The target was a DUF2380 domain-containing protein from Aurantimonas, possibly a single domain of it.

Target sequence: MSRSSSNTRLRTLVLIVAAGLGFGTPAGAAQSRIALADIYYLDTSGEPGERTAEHAARTKLFQSVLGEELERDGAFAVEPLACGRPDCSIGAISVEDAVEAARRSGADYVLLGAIQKISTLIGTGRIDVIEIATKQDVVSRVLSFRGDTDDAFRRAAEFAARSVAGAGLGRGKASPDAVTPAPKP

Starting nanobody (VHH), numbered sequentially along the chain: EVQLVESGGGLVQPGGSLTLSCAASGFTFSNYFMAWYRQAPGKKRELVAGIPSSLFIFYMDSVKGRFTISRDNAKNSVYLQMNSLRAEDTAVYYCAAAKGPGGVVTQSDFYWGQGTLVTVSS

A model of the two together, with the target as the first chain:
């Protein structure tokens, strides 16, 4: 539809994604689908020692908790972003490539995230949710990490998920009714 | 082979400007975190600015508003525009390129250029 004429009204992309999503959803309800990119982690703290494996594990913990919390109460169907390579973070692919990969998988949104370790005890992060149909950044949130610990990463992920859920994004599907026919293309 | 070649360093007076350039080869440039680091004598190498993507740009606090990082994926190049230079900006500046497993980047995963010296003195 972006190939529509000069009247610009055809920029409303109506790709009716027949993503009948399964578990975690009310029966028959069409959910919005979020493609969850790998989370980019950058250690700028200057802390001595190599902790790559520890930080990778905590980044995956953050990602796992975020996905679980986003699916809570049937709000979203969450899937890993499939970008054709092992690392689908914004450190390995452009935002444009992430949006295109999410579009190809039929997602309604892509969630991008980054975490920065600033010091031995202080981290920051952000998440951005981009709506695929409009390419607009519809959620942007800064995160704070108090401690380089599993608990700090879990709590930050829970906060991020609540922020996304509070933005009202899951209401954009064609069939909000809990009892609906199977999704149609 | 990965190569990063910096240019643009030199001697400049306080308040002056310089543009650093880094030409990259040997990898798919658009898919890598690019950054500028600097190291003054006797100090740790520190991140000045990083640009994993156009949406996510990092600056150290002391350079915000004075320095601008940018990249040109068509030219496989990353730039650092440095304005309002101060004596404390004197350092060797390094271009860095990084990838990491599962989206995690640490300095052990970096490719580094040879560095370009910036001297700010009156």
């Amino acid at each position: 539809m972006s190939r529509s004429s000069s009247n610009t009204r055809l920029r409303t992309l109506v790709l009716i994604v027949a993503a009948g999503l399964g578990f975690g959803t009310p029966a028959g309800a069409a959910q919005s689908r979020i493609a969850l990119a790998d989370i980019y982690y950058l250690d700028t703290s200057g802390e001595p020692g190599e902790r790559t494996a520890e930080h990778a594990a905590r980044t995956k913990l953050f990602q796992s908790v975020l996905g679980e919390e986003l699916e809570r109460d049937g709000a979203f169907a969450v899937e890993p972003l499939a970008c054709g390579r092992p690392d689908c973070s914004i450190g390995a692919i452009s935002v444009e490539d992430a949006v295109e990969a999410a579009r190809r998988s039929g997602a309604d949104y892509v969630l991008l995230g980054a975490i920065q370790k600033i010091s031995t005890l202080i981290g920051t992060g952000r998440i951005d949710v981009i709506e695929i149909a409009t390419k607009q950044d519809v959620v942007s949130r800064v995160l704070s990490f108090r401690g380089d610990t599993d608990d700090a990463f879990r709590r930050a992920a829970e906060f991020a998920a609540r922020s996304v859920a509070g933005a009202g994004l899951g209401r954009g599907k064609a069939s909000p009714d809990a009892v609906t026919p199977a999704p149609k293309p | 082979e990965v190569q990063l070649v910096e240019s643009g360093g030199g001697l400049v007076q306080p308040g002056g400007s310089l543009t650093l350039s880094c030409a990259a080869s040997g990898f798919t440039f658009s898919n890598y975190f690019m950054a500028w680091y600097r190291q003054a004598p006797g100090k740790k190498r520190e991140l000045v600015a990083g640009i994993p993507s156009s949406l996510f740009i990092f600056y150290m606090d002391s350079v915000k508003g004075r320095f601008t990082i940018s990249r040109d994926n068509a030219k496989n190049s990353v730039y650092l525009q440095m304005n309002s230079l101060r004596a404390e900006d004197t350092a060797v500046y390094y271009c860095a390129a990084a990838k990491g497993p599962g989206g995690v980047v640490t300095q052990s995963d970096f490719y580094w250029g040879q560095g370009t010296l910036v001297t700010v003195s009156s």

Every structure and binding effect described here was predicted by computation rather than measured.

## Mutant 1: F33L, P52V, L55I

F33L in CDR1, with P52V and L55I in CDR2, raised predicted affinity. Ile55 kept leucine's contacts with target Val95 and Asp128, reached Leu112, and added a backbone hydrogen bond to Arg126. Val52, like proline, lay against target Tyr40 and Ile90, while the smaller Leu33 drew back from target Tyr40 and Leu42. Better hydrophobic packing by Ile55 may have outweighed that retreat, though no mutation was tested alone. This mutant became the parent sequence, the basis for further mutations and comparisons.

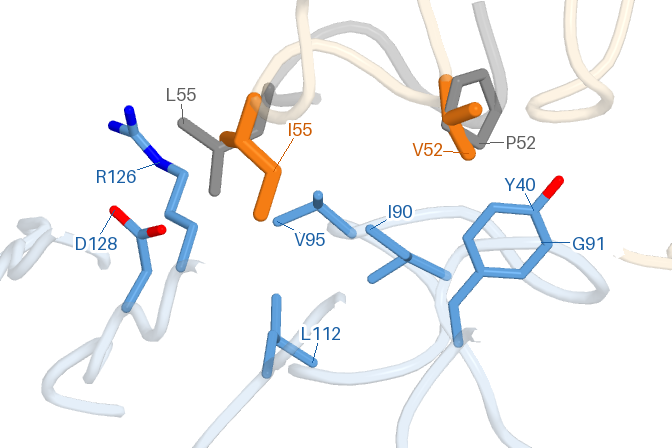
L55I and P52V near target Tyr40, Ile90, Val95 and Leu112, with old side chains gray, new ones orange and target residues blue. In every panel, a dashed line is a polar contact in that particular model; the discussion ignores those that don't recur across predictions.

## Mutant 2: S54V, Q107I

Pairing S54V in CDR2 with Q107I in CDR3 was predicted to be harmless but no real help. Val54 lost serine's faint contact with target Val95, and Ile107 only grazed target Asp43, where glutamine had held nothing steadily. The parent sequence stayed unchanged.

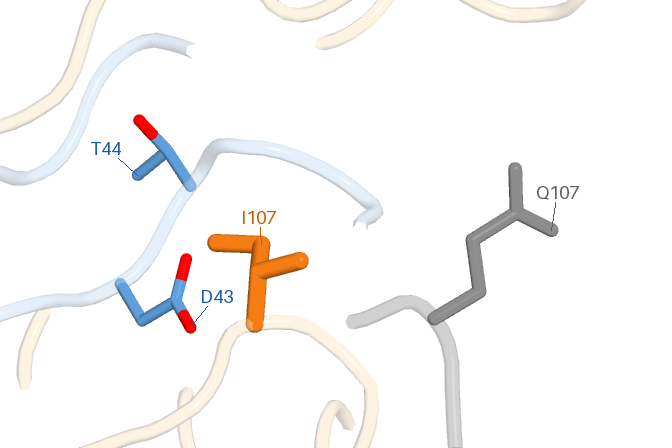
Q107I beside target Asp43 and Thr44, with the old binder laid onto the new pose.

## Mutant 3: Y32R, Q107I

With Y32R in CDR1 accompanying Q107I, the modelled interaction got stronger. This time Ile107 packed against target Thr44 and paired its backbone with that of Asp43. Binder Gly103 and Val105 also gained backbone hydrogen bonds, to target Asp87 and Asp43 respectively, suggesting a better seated CDR3. Arg32 lost tyrosine's light touch on target Gly91 and found no steady partner, so the contacts did not explain why this pairing differed from the previous one. Both mutations were kept.

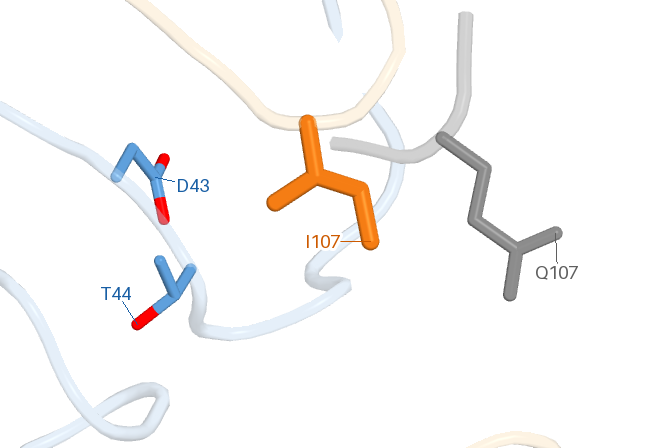
Q107I with target Asp43 and Thr44, the old binder superimposed on the new pose.

## Mutant 4: S54V, T106K, F110L

Predicted affinity rose when S54V was combined with T106K and F110L in CDR3. Thr106 had only brushed target Asp43, whereas Lys106 rested against it and hydrogen-bonded to the backbone of target Glu47 and Gly49. A long, positive side chain plausibly suited this acidic stretch and its loop carbonyls. Binder positions 54 and 110 made no steady contact before or after, although indirect contributions remained possible. All three mutations entered the parent sequence.

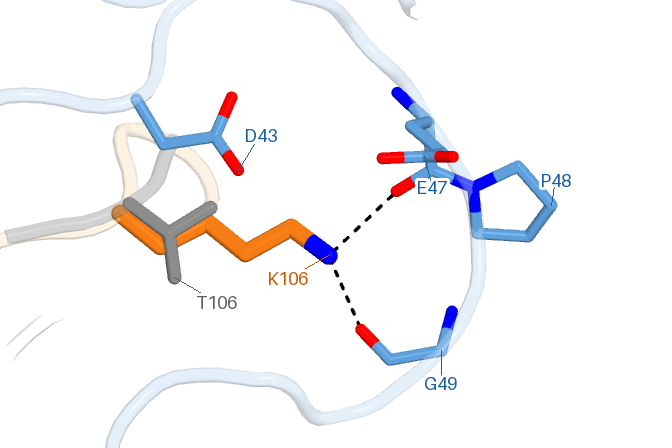
T106K beside target Asp43, Glu47, Pro48 and Gly49.

## Mutant 5: V52T, F56L

The CDR2 mutant carrying V52T and F56L was expected to be a far weaker binder and was dropped. It could not be placed reliably on the target, so its contacts were unknown. In the parent sequence, Val52 and Phe56 shared target Tyr40 and Ile90, and the ring also covered Leu42 and Ala114. Adding a hydroxyl while removing that ring probably made a poorer match for this hydrophobic patch.

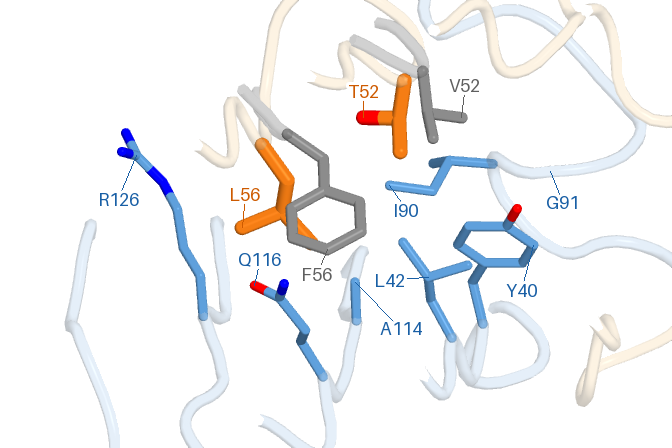
F56L and V52T near target Tyr40, Leu42, Ile90 and Ala114.

## Mutant 6: I55L, I107Q

Two reversions, I55L and I107Q, lowered predicted affinity. Leu55 retained the backbone bond to target Arg126 but lost the packing against Val95, Leu112 and Asp128. Gln107 let go of target Asp43 and Thr44. Either loss could have mattered, and both isoleucines stayed in the parent sequence.

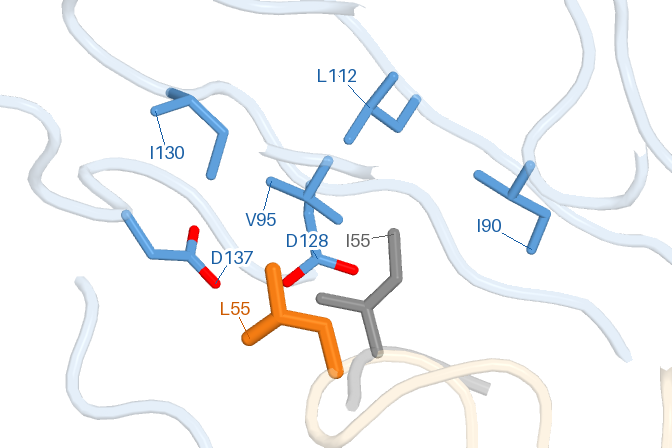
I55L among target Ile90, Val95, Leu112 and Asp128.

## Mutant 7: F56D, V105A, K106D

F56D, V105A and K106D were together predicted to be very harmful and were discarded. No dependable complex emerged. Binder Phe56 and Val105 had both covered target Tyr40 and Leu42, so aspartate and alanine presumably stripped away hydrophobic contact. Asp106 may also have been repelled by target Asp43 and Glu47, where lysine had fitted.

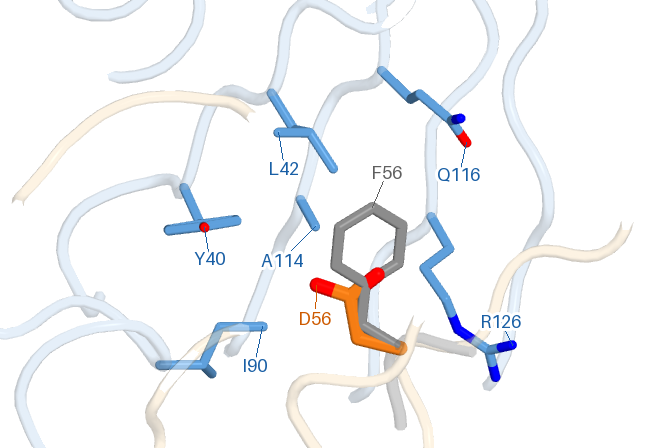
F56D near target Tyr40, Leu42, Ile90 and Ala114, with the mutant laid onto the earlier design's pose.

## Mutant 8: S53Y, G102L, I107Y

Predicted affinity fell sharply with S53Y in CDR2 and G102L and I107Y in CDR3. The binding geometry became uncertain, and none was kept. Ser53 had sat lightly by target Ile90 and Val95, Gly102 by target Tyr40 and the loop around Ser89, and Ile107 against target Thr44. Every replacement was bulkier, making crowding a reasonable guess.

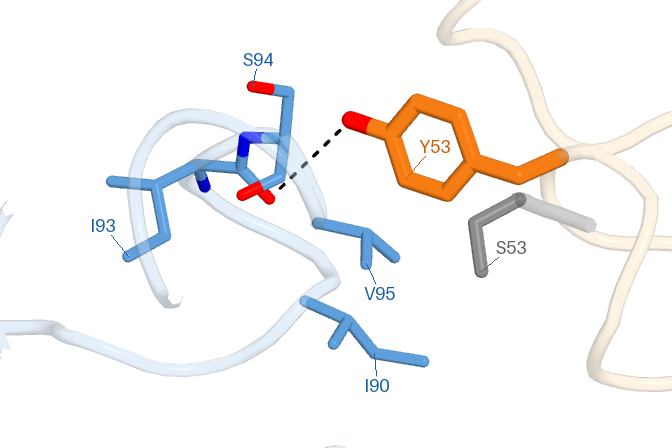
S53Y beside target Ile90, Ile93, Ser94 and Val95.

## Mutant 9: T28S, F29S, A98T

T28S and F29S in CDR1, with A98T in CDR3, were predicted to be helpful. None of these positions held a steady target contact before or after. Elsewhere, binder Ser53 settled against target Ile90, while binder Asn31 lost its packing with target Gly91 and Ile93. The loops may have shifted, but the contacts offered no clear explanation. All three mutations were carried forward.

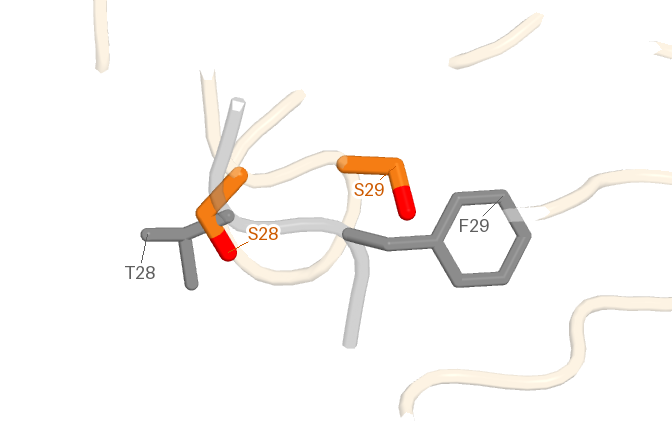
T28S and F29S, with no target residue close enough to be drawn.

## Mutant 10: N31S, R32Y, I55L

The modelled interaction got much weaker with N31S and R32Y in CDR1 plus I55L. The two CDR1 positions had at most glancing contacts either way. Leu55 still met target Val95, Asp128 and Arg126 but no longer reached Ile90 or Leu112, and binder Ser53 also slipped off target Ile90. Isoleucine's branching seemed to fit this patch better, though the CDR1 mutations may have added to the loss. The parent sequence was retained.

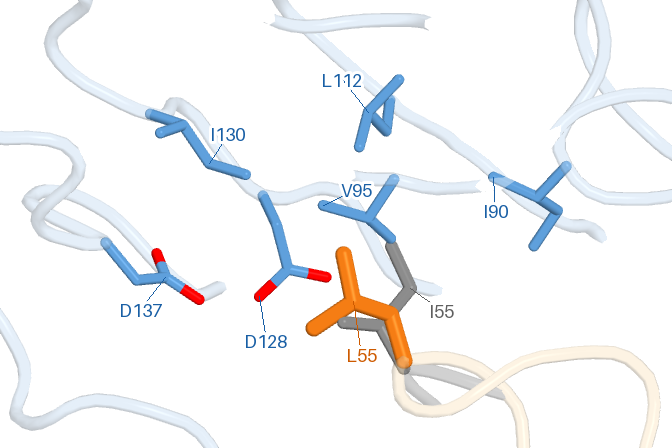
I55L facing target Ile90, Val95, Leu112 and Asp128.

## Mutant 11: I55P, F58N, V105A

Combining I55P and F58N in CDR2 with V105A cut predicted affinity steeply. The mutant had no trustworthy bound arrangement and was set aside. Proline may have distorted the backbone that bonded to target Arg126. Asparagine removed the ring that had lain on target Leu42 and Thr44, and alanine offered less surface than valine to target Tyr40 and Leu42.

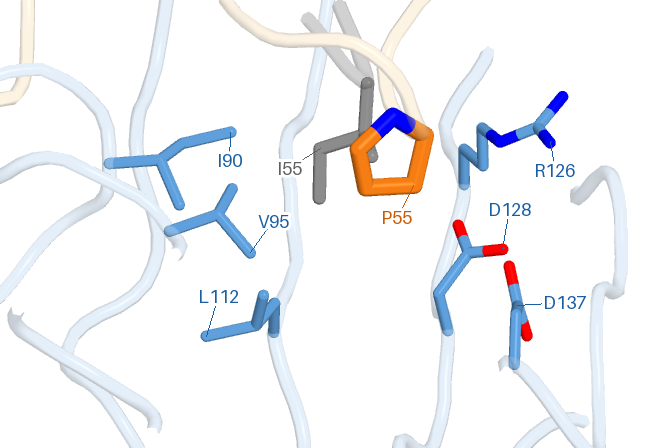
I55P near target Ile90, Val95, Leu112 and Arg126.

## Mutant 12: I55D, F56W, I107L

I55D, F56W and I107L were expected to give a far weaker binder, and were not adopted. With the mutant's placement unresolved, only the old contacts offered clues. Asp55 would have brought a negative charge beside target Asp128 and the nonpolar Val95 and Leu112. Tryptophan may have been too large for the site of binder Phe56, and Leu107 changed the shape presented to target Thr44.

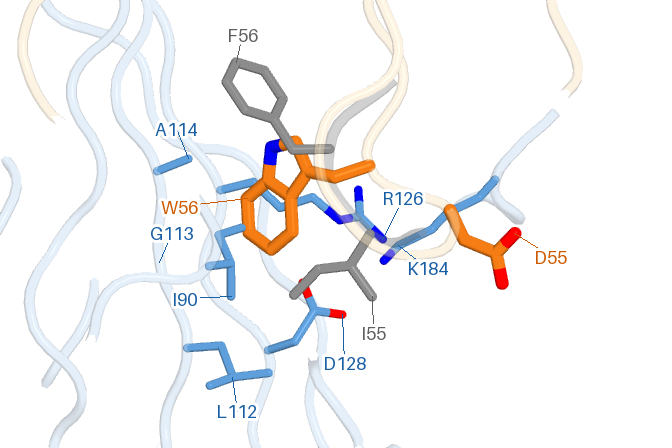
F56W and I55D near target Ile90, Leu112, Ala114, Arg126 and Asp128.

## Mutant 13: R32K, V104I, V105T

R32K, with V104I and V105T in CDR3, weakened the modelled interaction. Ile104 kept target Tyr41 and Ala56 but traded His55 for Thr52 and Thr59 on the target helix. Thr105 preserved valine's contacts and added a hydrogen bond to target Tyr40, which may not have repaid the cost of taking a hydroxyl out of water. Lys32 made no lasting contact, and binder Ser53 lost its packing against target Ile90. The parent sequence stood.

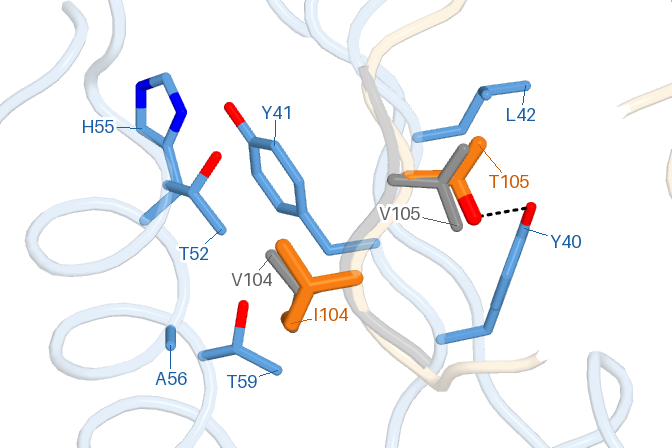
V105T and V104I with target Tyr40, Tyr41, Leu42, His55 and Ala56.

## Mutant 14: R32K, L33I, S53R

A large drop in predicted affinity followed R32K, L33I and S53R, so none was retained. No convincing binding mode was found. Leu33 had rested on target Leu42 and Ser53 on target Ile90, while Arg32 only skimmed target Gly91. A long, charged arginine may not have fitted in place of the small serine, though altered branching at binder position 33 could also have hurt.

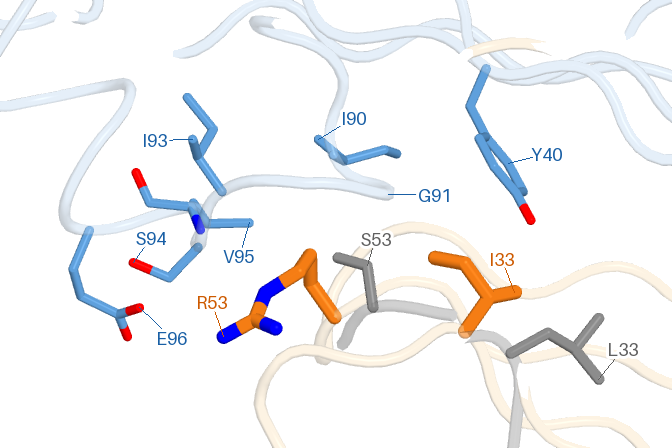
S53R and L33I near target Tyr40, Ile90, Val95 and Glu96.

## Mutant 15: F56L, F58M, V104L

The set F56L, F58M and V104L was predicted to be severely harmful and was rejected. Its position on the target was left in doubt. The binder's two phenylalanines had flanked target Leu42, and Val104 had fitted against target Tyr41, His55 and Ala56. All three replacements were hydrophobic, which suggested that shape, such as a flat ring or a compact branch, mattered as well.

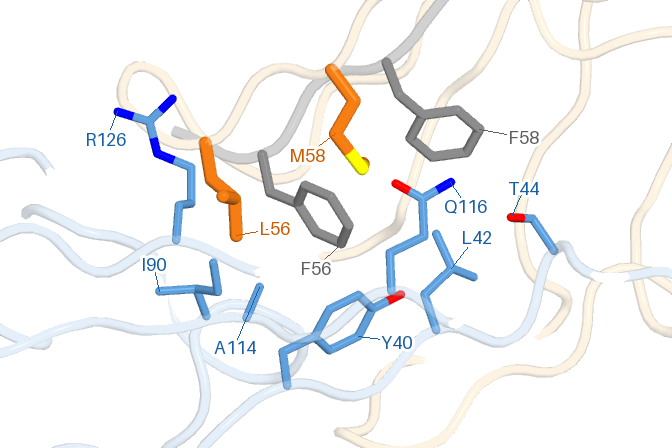
F56L and F58M by target Tyr40, Leu42, Thr44 and Ile90.

## Mutant 16: I55L, K106T, I107E

With I55L, K106T and I107E, the nanobody was expected to be a weaker binder. Leu55 again fell short of target Ile90 and Leu112. Thr106 and Glu107 gave up the contacts with target Asp43, Thr44, Glu47 and Gly49, and binder Val104 came away from target His55 and Ala56. Making CDR3 more negative beside an acidic surface probably contributed. The mutations were not carried forward.

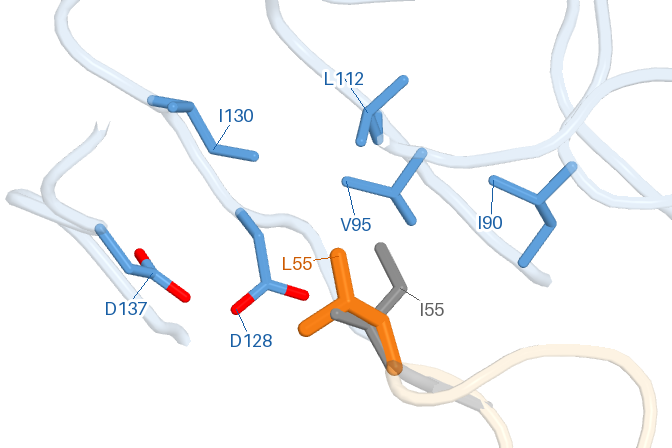
I55L alongside target Ile90, Val95, Leu112 and Asp128.

## Mutant 17: V52L, S53N, F56Y

Predicted affinity fell with V52L, S53N and F56Y, all in CDR2. Leu52 additionally reached target Gly91, and Asn53 met target Val95 instead of Ile90. Tyr56 gained target Arg126 but lost Leu42 and Gln116. Binder Ile55 also lost target Ile90 and Leu112, and binder Phe58 lost target Thr44, as if the larger side chains had displaced the loop. The parent sequence was kept.

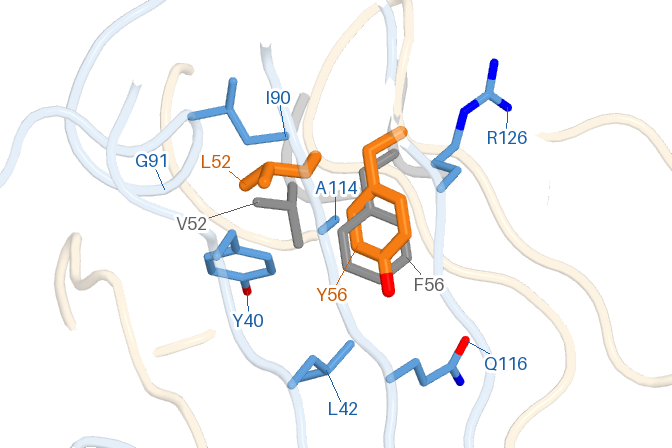
F56Y and V52L near target Tyr40, Leu42, Ile90 and Arg126.

## Mutant 18: S53M, V54S, G103E

S53M and V54S in CDR2, with G103E in CDR3, made the modelled interaction far weaker. No reliable bound structure resulted, and the mutant was dropped. Gly103 had hydrogen-bonded through its backbone to target Tyr41 and Asp87, so glutamate may have brought both crowding and charge repulsion. The other mutations altered side chains that had touched target Ile90 and Val95.

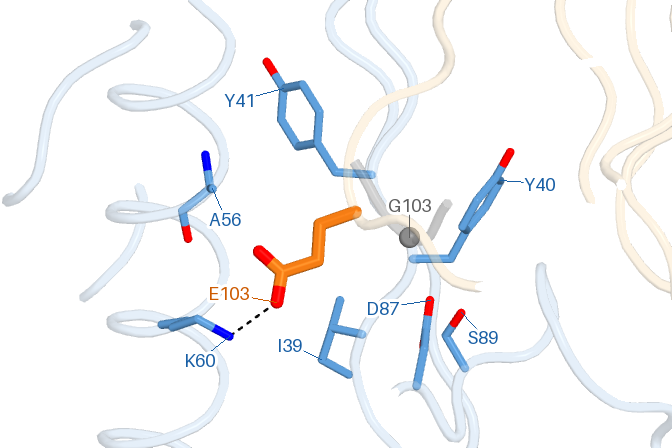
G103E near target Tyr40, Tyr41, Lys60 and Asp87.

## The resulting design

Mutant 9 was the best overall and was expected to be a far stronger binder than the starting nanobody. It carried T28S, F29S, Y32R, F33L, P52V, S54V, L55I, A98T, T106K, Q107I and F110L.

Final sequence: EVQLVESGGGLVQPGGSLTLSCAASGFSSSNRLMAWYRQAPGKKRELVAGIVSVIFIFYMDSVKGRFTISRDNAKNSVYLQMNSLRAEDTAVYYCAATKGPGGVVKISDLYWGQGTLVTVSS

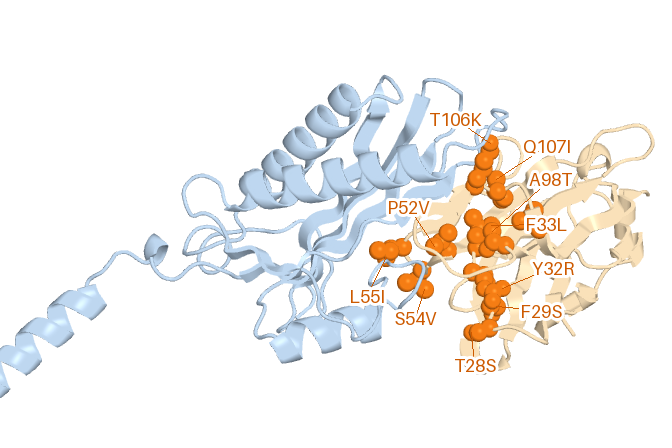
The whole final complex, with the target pale blue, the binder pale orange and side chains that differ from the start as orange spheres.

## What the predictions favored

CDR2 and CDR3 carried the modelled interface. Because mutations always came in groups, the preferences at single positions were inferences.

In CDR2, the predictions favored closely fitted hydrophobic side chains: Val52 on target Tyr40 and Ile90, Val54 on target Val95, and isoleucine rather than leucine at 55 to reach target Ile90 and Leu112. Phenylalanine was preferred at binder positions 56 and 58, around target Leu42, which Leu33 of CDR1 also touched. A small serine suited binder position 53.

In CDR3, they favored backbone pairing with the target strand at Tyr41 and Asp43. That went with glycine at binder position 103, compact valines at 104 and 105, lysine at 106 reaching the target's acidic loop, and isoleucine at 107 against target Thr44.

The changes to avoid, by these predictions, were added bulk at binder positions 53, 102 and 103, replacement of either CDR2 phenylalanine, a smaller or polar residue at 105, and negative charge at 55, 56, 103, 106 or 107.